# Substitutions in a nanobody against a DUF6265 domain-containing protein

A glutamate on a β-strand, set among aromatic and aliphatic side chains, was the most distinctive residue of the site on this target, a DUF6265 domain-containing protein from Bacteroidota. Every structure and outcome described here was computed rather than measured.

Target sequence: MKTTLKLTVILLTVFAFAMCNTKKSAPFDWLLGKWQRINDKPGRTTFENWEKTSDSTYYGVGFTMQNGDTISQEIMKIIETNGKWNFLVKTPKEEEFISFKIPTIEDDKFECKNDTLDFPKLIKYWKNGDQIRALVSGDSLQLSFEFKRIE

Starting nanobody (VHH): QVQLQESGGGLVQAGGSLRLSCAASGRISSSDVMGWYRQAPGKEREFVATIGWDDSTLYADSVKGRFTISRDNAKNTVYLQMNSLKPEDTAVYYCAADLVTSPVVRILTVEGVDYWGQGTQVTVSS

Modelled complex:
Amino acid sequence: MKTTLKLTVILLTVFAFAMCNTKKSAPFDWLLGKWQRINDKPGRTTFENWEKTSDSTYYGVGFTMQNGDTISQEIMKIIETNGKWNFLVKTPKEEEFISFKIPTIEDDKFECKNDTLDFPKLIKYWKNGDQIRALVSGDSLQLSFEFKRIE
Amino acid sequence: QVQLQESGGGLVQAGGSLRLSCAASGRISSSDVMGWYRQAPGKEREFVATIGWDDSTLYADSVKGRFTISRDNAKNTVYLQMNSLKPEDTAVYYCAADLVTSPVVRILTVEGVDYWGQGTQVTVSS
């Protein structure tokens, strides 16, 4: 009776562990929160805020304030469809999102690509200690972003 | 109100040089993503050069090795040094700025520009 119970508990534990190891869940949870850009122009305050709206969708807003006005804003999404993740961005001037493919899931970073654009063609986000950093590039032009968490 | 103001255009002989300046003001700083575009008579406006806040640059193939974009943040000004000028460089040159808060902005296209200057004429004679 005790031996049978121990085997059942071990089997359930092994099954639960195997199910946890079969796919990566919450691959962008490290991005969640409210972030303030560090490498901004003096007199501007830029934020990038991320939330999770479902198991397959992250929603982000980037915006810049100057003298109490919002002078720039973009909407971002990270969406999983059919096992593939995409980074989507839209400004208020655009009718449709621009999509960047995320080819692989990695710990605390991602890279996404869209070779049909002039710029950017490559976007990288990664955790760097308590910061999030991003690099965008196309040919020889590169733009860096550095953020600190504020919530 | 004028956010970007170009100067330095004019008439120059082929093989000569000009330096264009673009003073930024208001919501725009020379430390934003700044660029130059040009429009020849009867042609569409086209990209020439851009400079990012990390000092990286990109040039149209037609001007590589002849044109240099730079900035002086103390003067809030961006420059285009144009050397070895050709008659084909004759155009109105426009300063342009993009306010970039997210990694996905469509720059290097006319449609992606947030602010335009008034333009300055460059005429290259044979």

Residues are numbered sequentially along each chain, not by an antibody scheme. In the starting model, the binder's CDR3 loop met that glutamate, target E74, and the hydrophobic surface around it. CDR2 lay along target S140 to F145, while CDR1 reached target K41, R44, D69 and I71. Each mutant was made from, and compared with, the best design at that point, called the parent sequence.

## R27→Y/S31→W/L58→F

The R27→Y/S31→W/L58→F mutant scored below the parent sequence. In CDR1, R27 had formed a salt bridge with target D69, a backbone hydrogen bond to R44 and packing against I71, whereas tyrosine only grazed target Q66. Binder W31 gained a backbone hydrogen bond to target K41, and position 58 in CDR2 exchanged target L141 for D139. Losing the arginine's contacts may have outweighed the new bond.

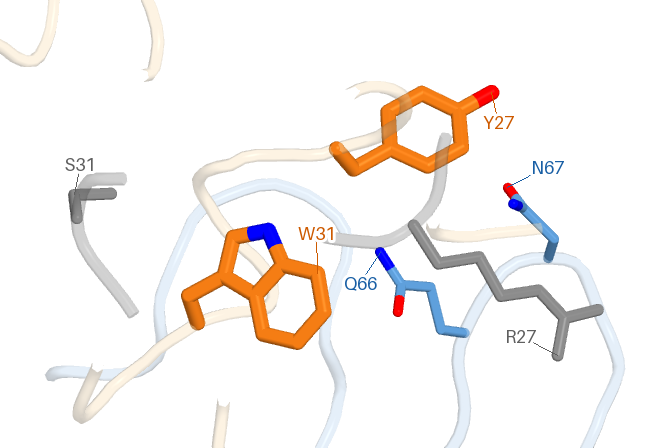
R27→Y and S31→W near target Q66 and N67, with the old binder laid onto the new pose, old side chains in gray, new ones in orange and target residues in blue. Here and below, any dashes link polar atoms that lie close in one sampled model; the text follows the consensus of the predictions, so the two can differ.

## S31→D/R106→K

S31→D/R106→K came out behind in the prediction. Binder D31 packed against target K41 without forming a salt bridge. In CDR3, R106 had rested on target I98, but the lysine only brushed target T91, F119 and P120. CDR2 also lost contacts with target L141 and S144, so the cost may have been partly indirect.

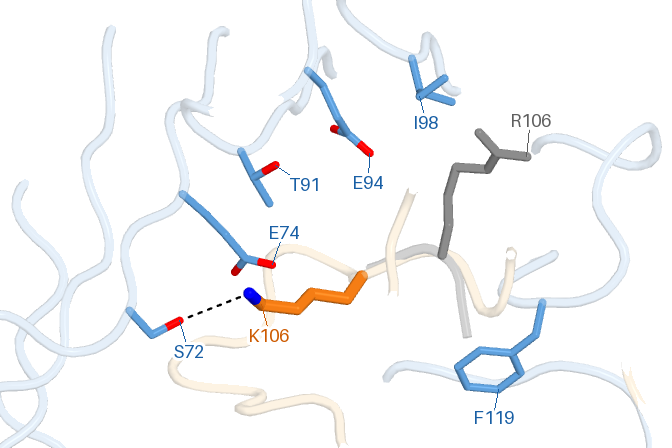
R106→K with target T91, E94, I98 and F119.

## S30→I/S56→T

The pair S30→I/S56→T was predicted to be severely damaging. Binder position 30 made no lasting contact in either form. In CDR2, T56 kept the serine's packing on target L141 but lost its hydrogen bond to the Q142 backbone, and binder W53 and D54 lost theirs to the target S144 backbone. A looser hold on this strand was a plausible cause.

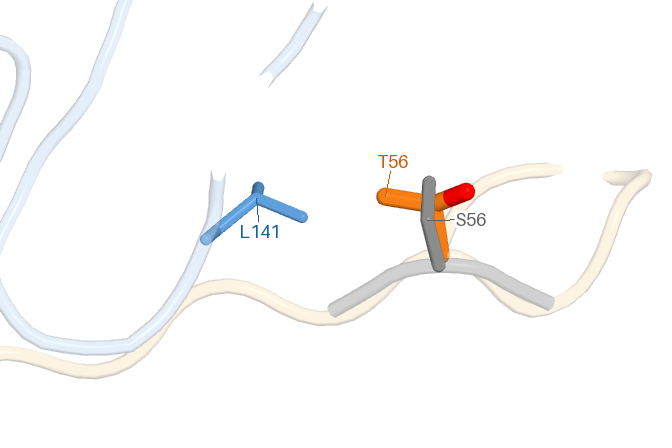
S56→T beside target L141, with the old binder laid onto the new pose.

## W53→Y/T57→S/L58→D

W53→Y/T57→S/L58→D, all in CDR2, ranked far worse. W53 had covered target R37, L143, S144 and F145 and bonded to the S144 backbone, while the smaller tyrosine held no stable contact. Binder S57 lost the backbone hydrogen bond to target S140, and binder D54 lost its bonds to target S144. New hydrogen bonds from binder D58 to the target backbone at S140 and L141 apparently could not compensate.

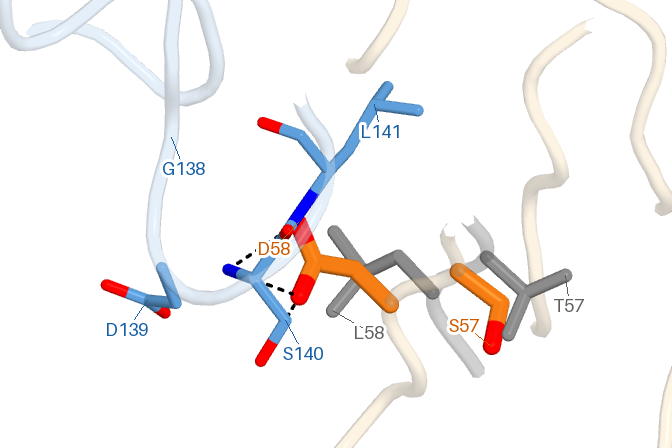
L58→D and T57→S with target G138, D139, S140 and L141.

## I28→T/S30→I/V104→L

I28→T/S30→I/V104→L was predicted to be tolerated, ranking about level with the parent sequence, which was retained. CDR1 positions 28 and 30 had little or no contact before or after. In CDR3, V104 had packed against target F87, V89, F100 and I123, and the longer leucine lay against target E74 and T91 instead. The contacts did not explain why leaving those hydrophobic partners carried no net cost.

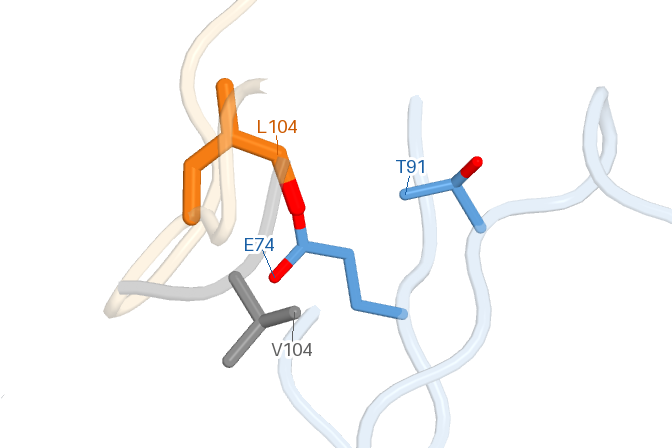
V104→L near target E74 and T91, with the old binder laid onto the new pose.

## G52→N/L108→R

The G52→N/L108→R mutant scored far below the parent sequence. In CDR3, R108 formed salt bridges with target D118 and D139 but gave up the leucine's contact with target F119. In CDR2, N52 pressed on target L141, while binder T50 lost that partner and W53 lost its hold on target S144. A side chain in place of glycine may have disturbed the loop, although the two effects were not separated.

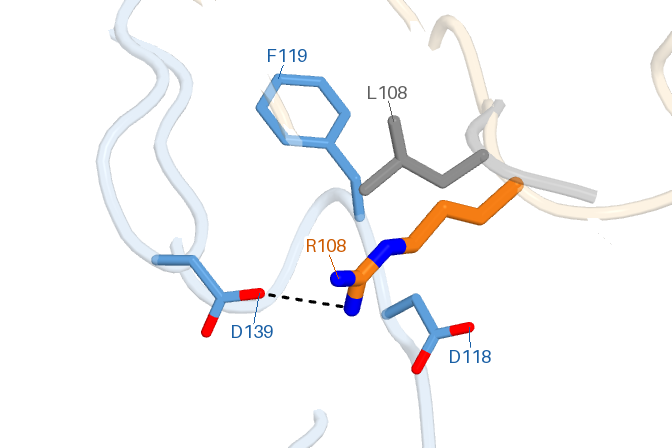
L108→R with target D118, F119 and D139.

## S102→G/P103→V

S102→G/P103→V came out ahead in the prediction and became the parent sequence. In CDR3, P103 had packed only on target Y125, whereas valine settled among target F87, I123, Y125, V136 and F145. Binder G102 used its backbone to replace the serine's hydrogen bond to target E74, and binder V105 gained contact with target L143. Better filling of the hydrophobic pocket probably contributed, perhaps helped by a more flexible backbone.

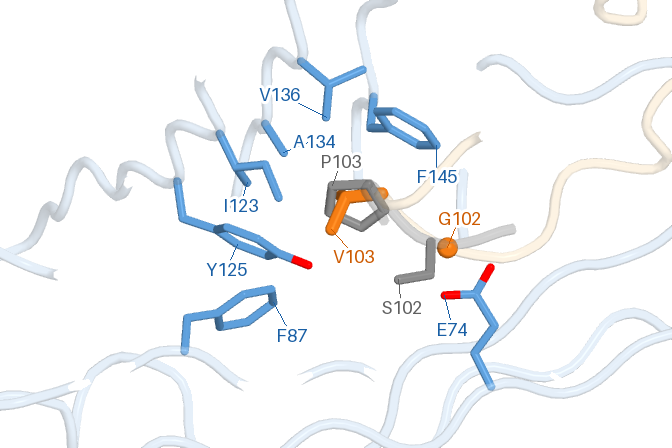
P103→V and S102→G with target E74, F87, I123, Y125, V136 and F145.

## S29→D/V104→L/G112→Y

S29→D/V104→L/G112→Y was expected to enhance affinity, and all three substitutions joined G102 and V103 in the parent sequence. In CDR1, D29 turned a glancing contact with target K41 into a salt bridge. In CDR3, Y112 packed against target K93 and E94, where glycine had offered almost no surface.

Binder L104 kept target V89 and traded T91 and F100 for K90, E94 and I98. Target E74 now bonded to the binder backbone at 103 and 104 rather than 102, and binder L99 and T101 gained hydrogen bonds to target S72. No single substitution could be credited, particularly as V104→L had earlier appeared in a neutral mutant.

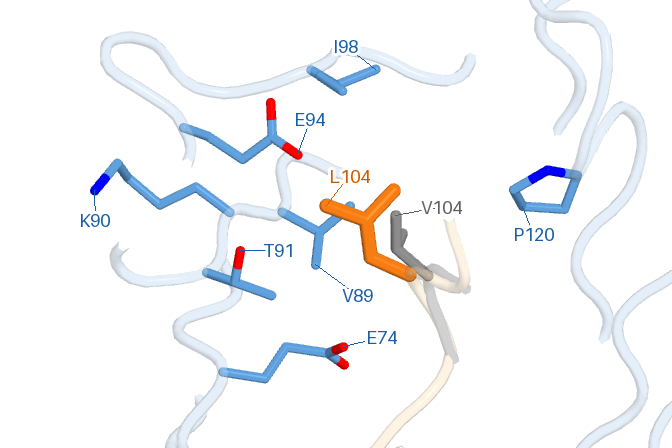
V104→L with target E74, V89, K90, E94 and I98.

## S30→I/G52→S/V103→I

S30→I/G52→S/V103→I ranked far worse than the updated parent sequence. Binder I30 stayed out of contact, and S52 added a hydrogen bond to the target Q142 backbone. Binder I103 remained in the pocket but lost target F87. Elsewhere, binder W53 parted from target R37, and L99 from target I71 and S72, suggesting that the added bulk shifted both loops.

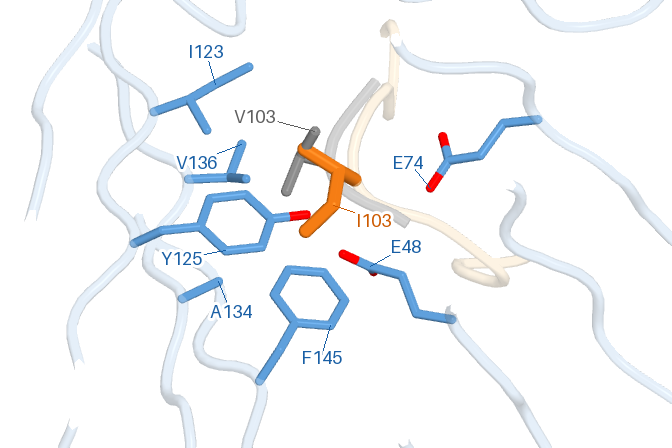
V103→I with target E74, I123, Y125, V136 and F145.

## S31→I/V103→I/I107→P

The prediction placed S31→I/V103→I/I107→P far behind. Here I103 kept all of the valine's partners, binder I31 gained a backbone hydrogen bond to target K41, and P107 in CDR3 packed on target F119. These local contacts did not explain the drop. It may have arisen in CDR1, where R27 released target R44 and I71, and D29 stopped packing on target K41.

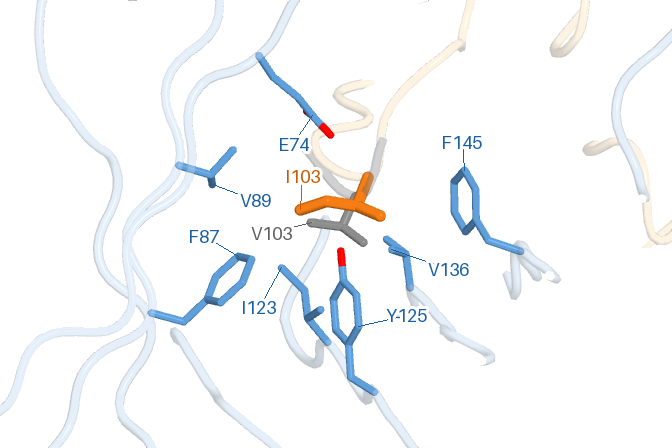
V103→I with target E74, F87, V89, I123, Y125, V136 and F145.

## D54→E/S56→T/L99→W

D54→E/S56→T/L99→W was expected to reduce affinity. In CDR2, E54 and T56 preserved the hydrogen bonds to target S144 and Q142. In CDR3, W99 kept target I71 and reached R44, but lost the leucine's backbone bond to target S72. Binder T101 also lost its bond to the S72 backbone, so the large indole may have displaced this stretch of the loop.

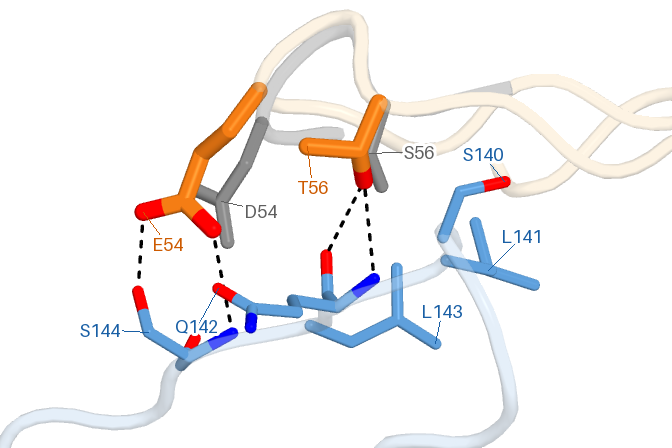
D54→E and S56→T along target S140 to S144.

## L58→H/L104→Y/I107→Y

The L58→H/L104→Y/I107→Y mutant scored far below the parent sequence. Binder Y104 left target K90, E94 and I98 for the region around F87 and I123, forming hydrogen bonds to target E48 and Y125. Binder Y107 covered target F119, L141 and L143, and H58 swapped target D139 for S140. Meanwhile binder D29, T50 and W53 lost packing, which suggested that the rings were accommodated at the expense of the other loops.

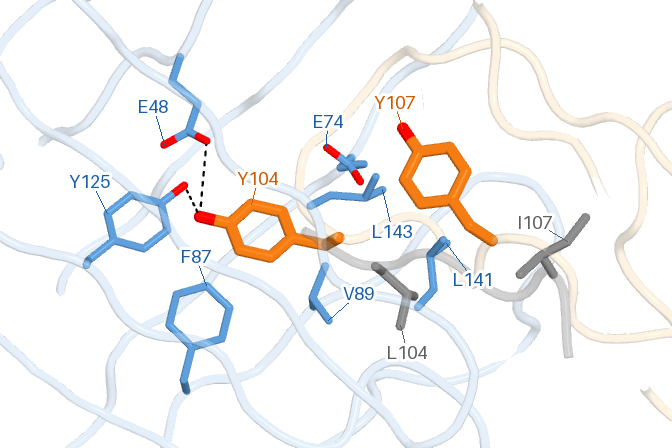
L104→Y and I107→Y with target E48, E74, F87, Y125, L141 and L143.

## G52→S/V103→I

G52→S/V103→I ranked worse. Binder S52 again bonded to the target Q142 backbone, and I103 retained the valine's contacts. However, binder D29 and W53 lost packing on target K41 and R37, respectively, and L99 lost its bond to target S72. The penalty was smaller than when S30→I was included, hinting that I30 carried a cost in that setting despite lying off the interface.

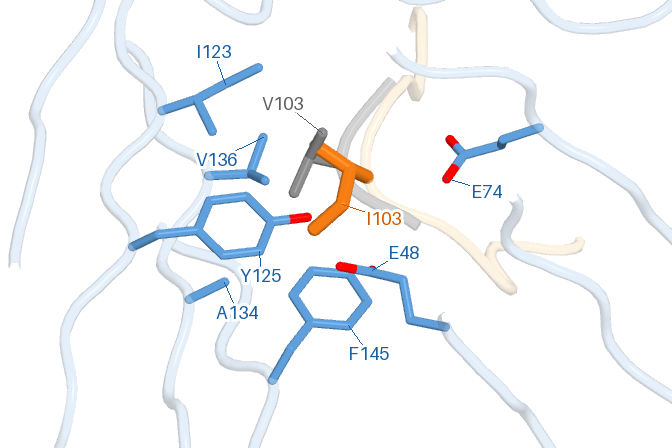
V103→I with target E48, E74, I123, Y125, A134, V136 and F145.

## S56→T/V103→I

S56→T/V103→I was predicted to be strongly damaging. Binder T56 lost the serine's hydrogen bond to the target Q142 backbone, and I103 lost target F87. As in the S30→I/S56→T mutant, binder T50 left target L141 and W53 lost its bond to the target S144 backbone. Threonine's extra methyl group may make this strand harder to engage, although the bond to Q142 had survived in the D54→E/S56→T/L99→W mutant.

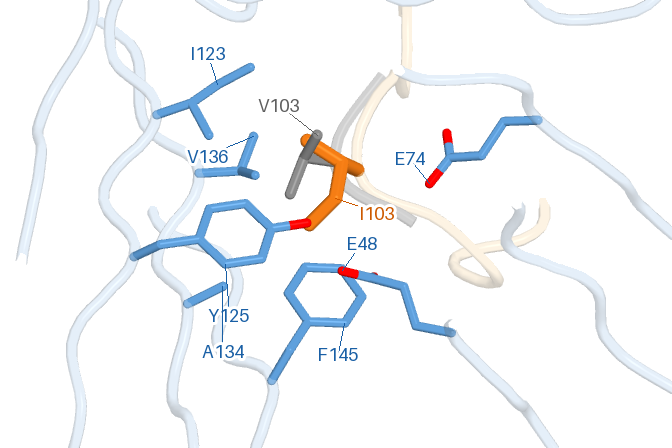
V103→I among target E74, I123, Y125, A134, V136 and F145.

## T57→Y/L58→N/Y112→R

T57→Y/L58→N/Y112→R came out far behind in the prediction. Binder Y57 lost the backbone hydrogen bond to target S140, and N58 bonded to that serine but gave up packing on target D139 and L141. Binder R112 made only glancing contacts where tyrosine had lain against target K93 and E94. A positive charge may be poorly suited beside that lysine. The salt bridge from binder D29 to target K41 also disappeared.

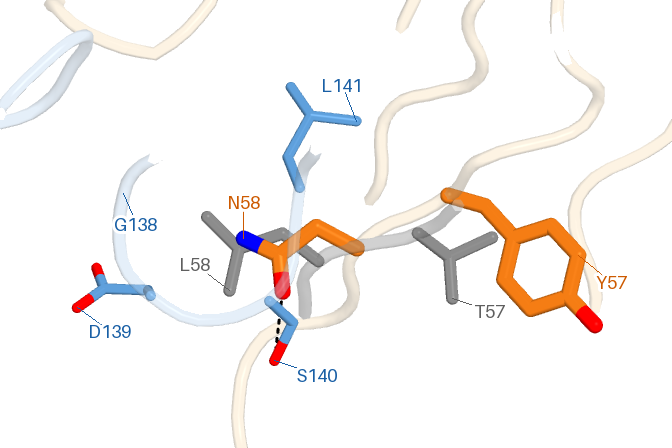
L58→N and T57→Y with target G138, D139, S140 and L141.

## I28→D/D32→Y/S56→Q

I28→D/D32→Y/S56→Q was expected to reduce affinity sharply. The salt bridge to target R44 moved from binder position 32 to D28, leaving Y32 without a stable partner, and binder R27 lost target R44 and I71. In CDR2, Q56 lost both the packing on target L141 and the bond to Q142, possibly because glutamine was too long for the serine's place.

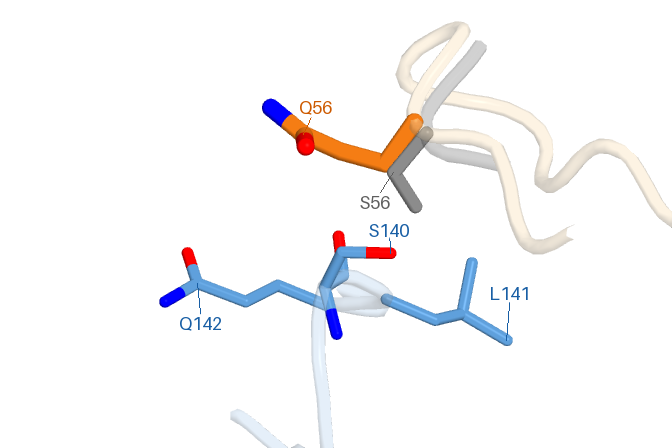
S56→Q with target S140, L141 and Q142.

## T101→V/V105→L

The CDR3 mutant T101→V/V105→L ranked far worse. T101 had formed hydrogen bonds to target T64 and S72 and packed on G62, F63 and S72. Valine, similar in shape but without a hydroxyl, kept only the S72 packing and made a backbone bond to target R37. Binder L105 merely skimmed target F119 and L143, against which V105 had packed. Both the missing hydroxyl and the poorer fit could have contributed.

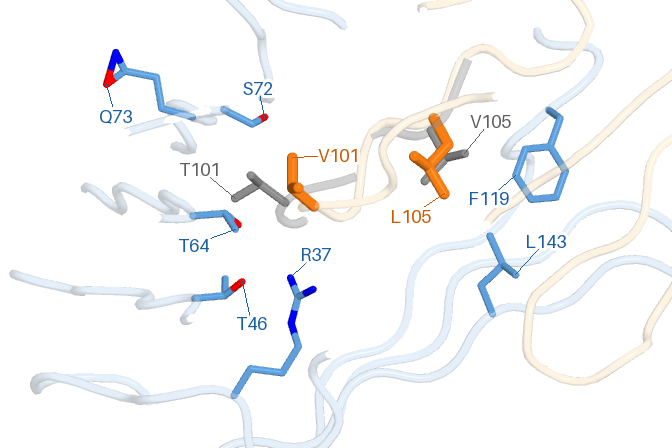
T101→V and V105→L with target R37, T64, S72, F119 and L143.

## The final design and what the target favors

The best design carried S29→D/S102→G/P103→V/V104→L/G112→Y. It ranked far better than the starting nanobody, and its interface was predicted with confidence.

Final sequence: QVQLQESGGGLVQAGGSLRLSCAASGRIDSSDVMGWYRQAPGKEREFVATIGWDDSTLYADSVKGRFTISRDNAKNTVYLQMNSLKPEDTAVYYCAADLVTGVLVRILTVEYVDYWGQGTQVTVSS

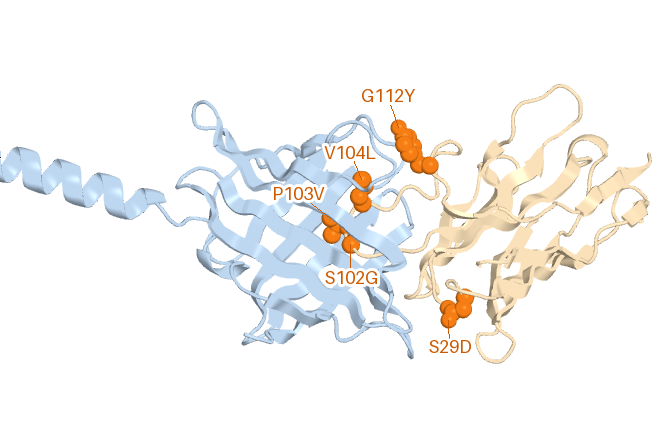
The whole final complex, with the target in pale blue, the binder in pale orange and side chains that differ from the start as orange spheres.

In CDR3, the predictions favored a compact valine at 103 in the pocket formed by target F87, I123, Y125, V136 and F145, with glycine before it and the backbone of 103 and 104 bonded to target E74. They also favored a hydroxyl at binder 101 for target T64 and S72, aliphatic residues at 99, 104, 105 and 108, and an aromatic ring at 112 against target K93 and E94.

In CDR2, the preferred arrangement was glycine at 52, tryptophan at 53, small hydrogen-bonding residues at 54, 56 and 57, and leucine at 58, together following target D139 to F145. In CDR1, it was arginine at 27 and aspartates at 29 and 32 facing target K41 and R44.

The predictions disfavored mutants with extra bulk at binder 52, 56 or 103, or large rings at 99, 104 or 107, although each such substitution was tested only in combination. New salt bridges and hydrogen bonds were generally not enough when CDR2 lost part of its hold on the target.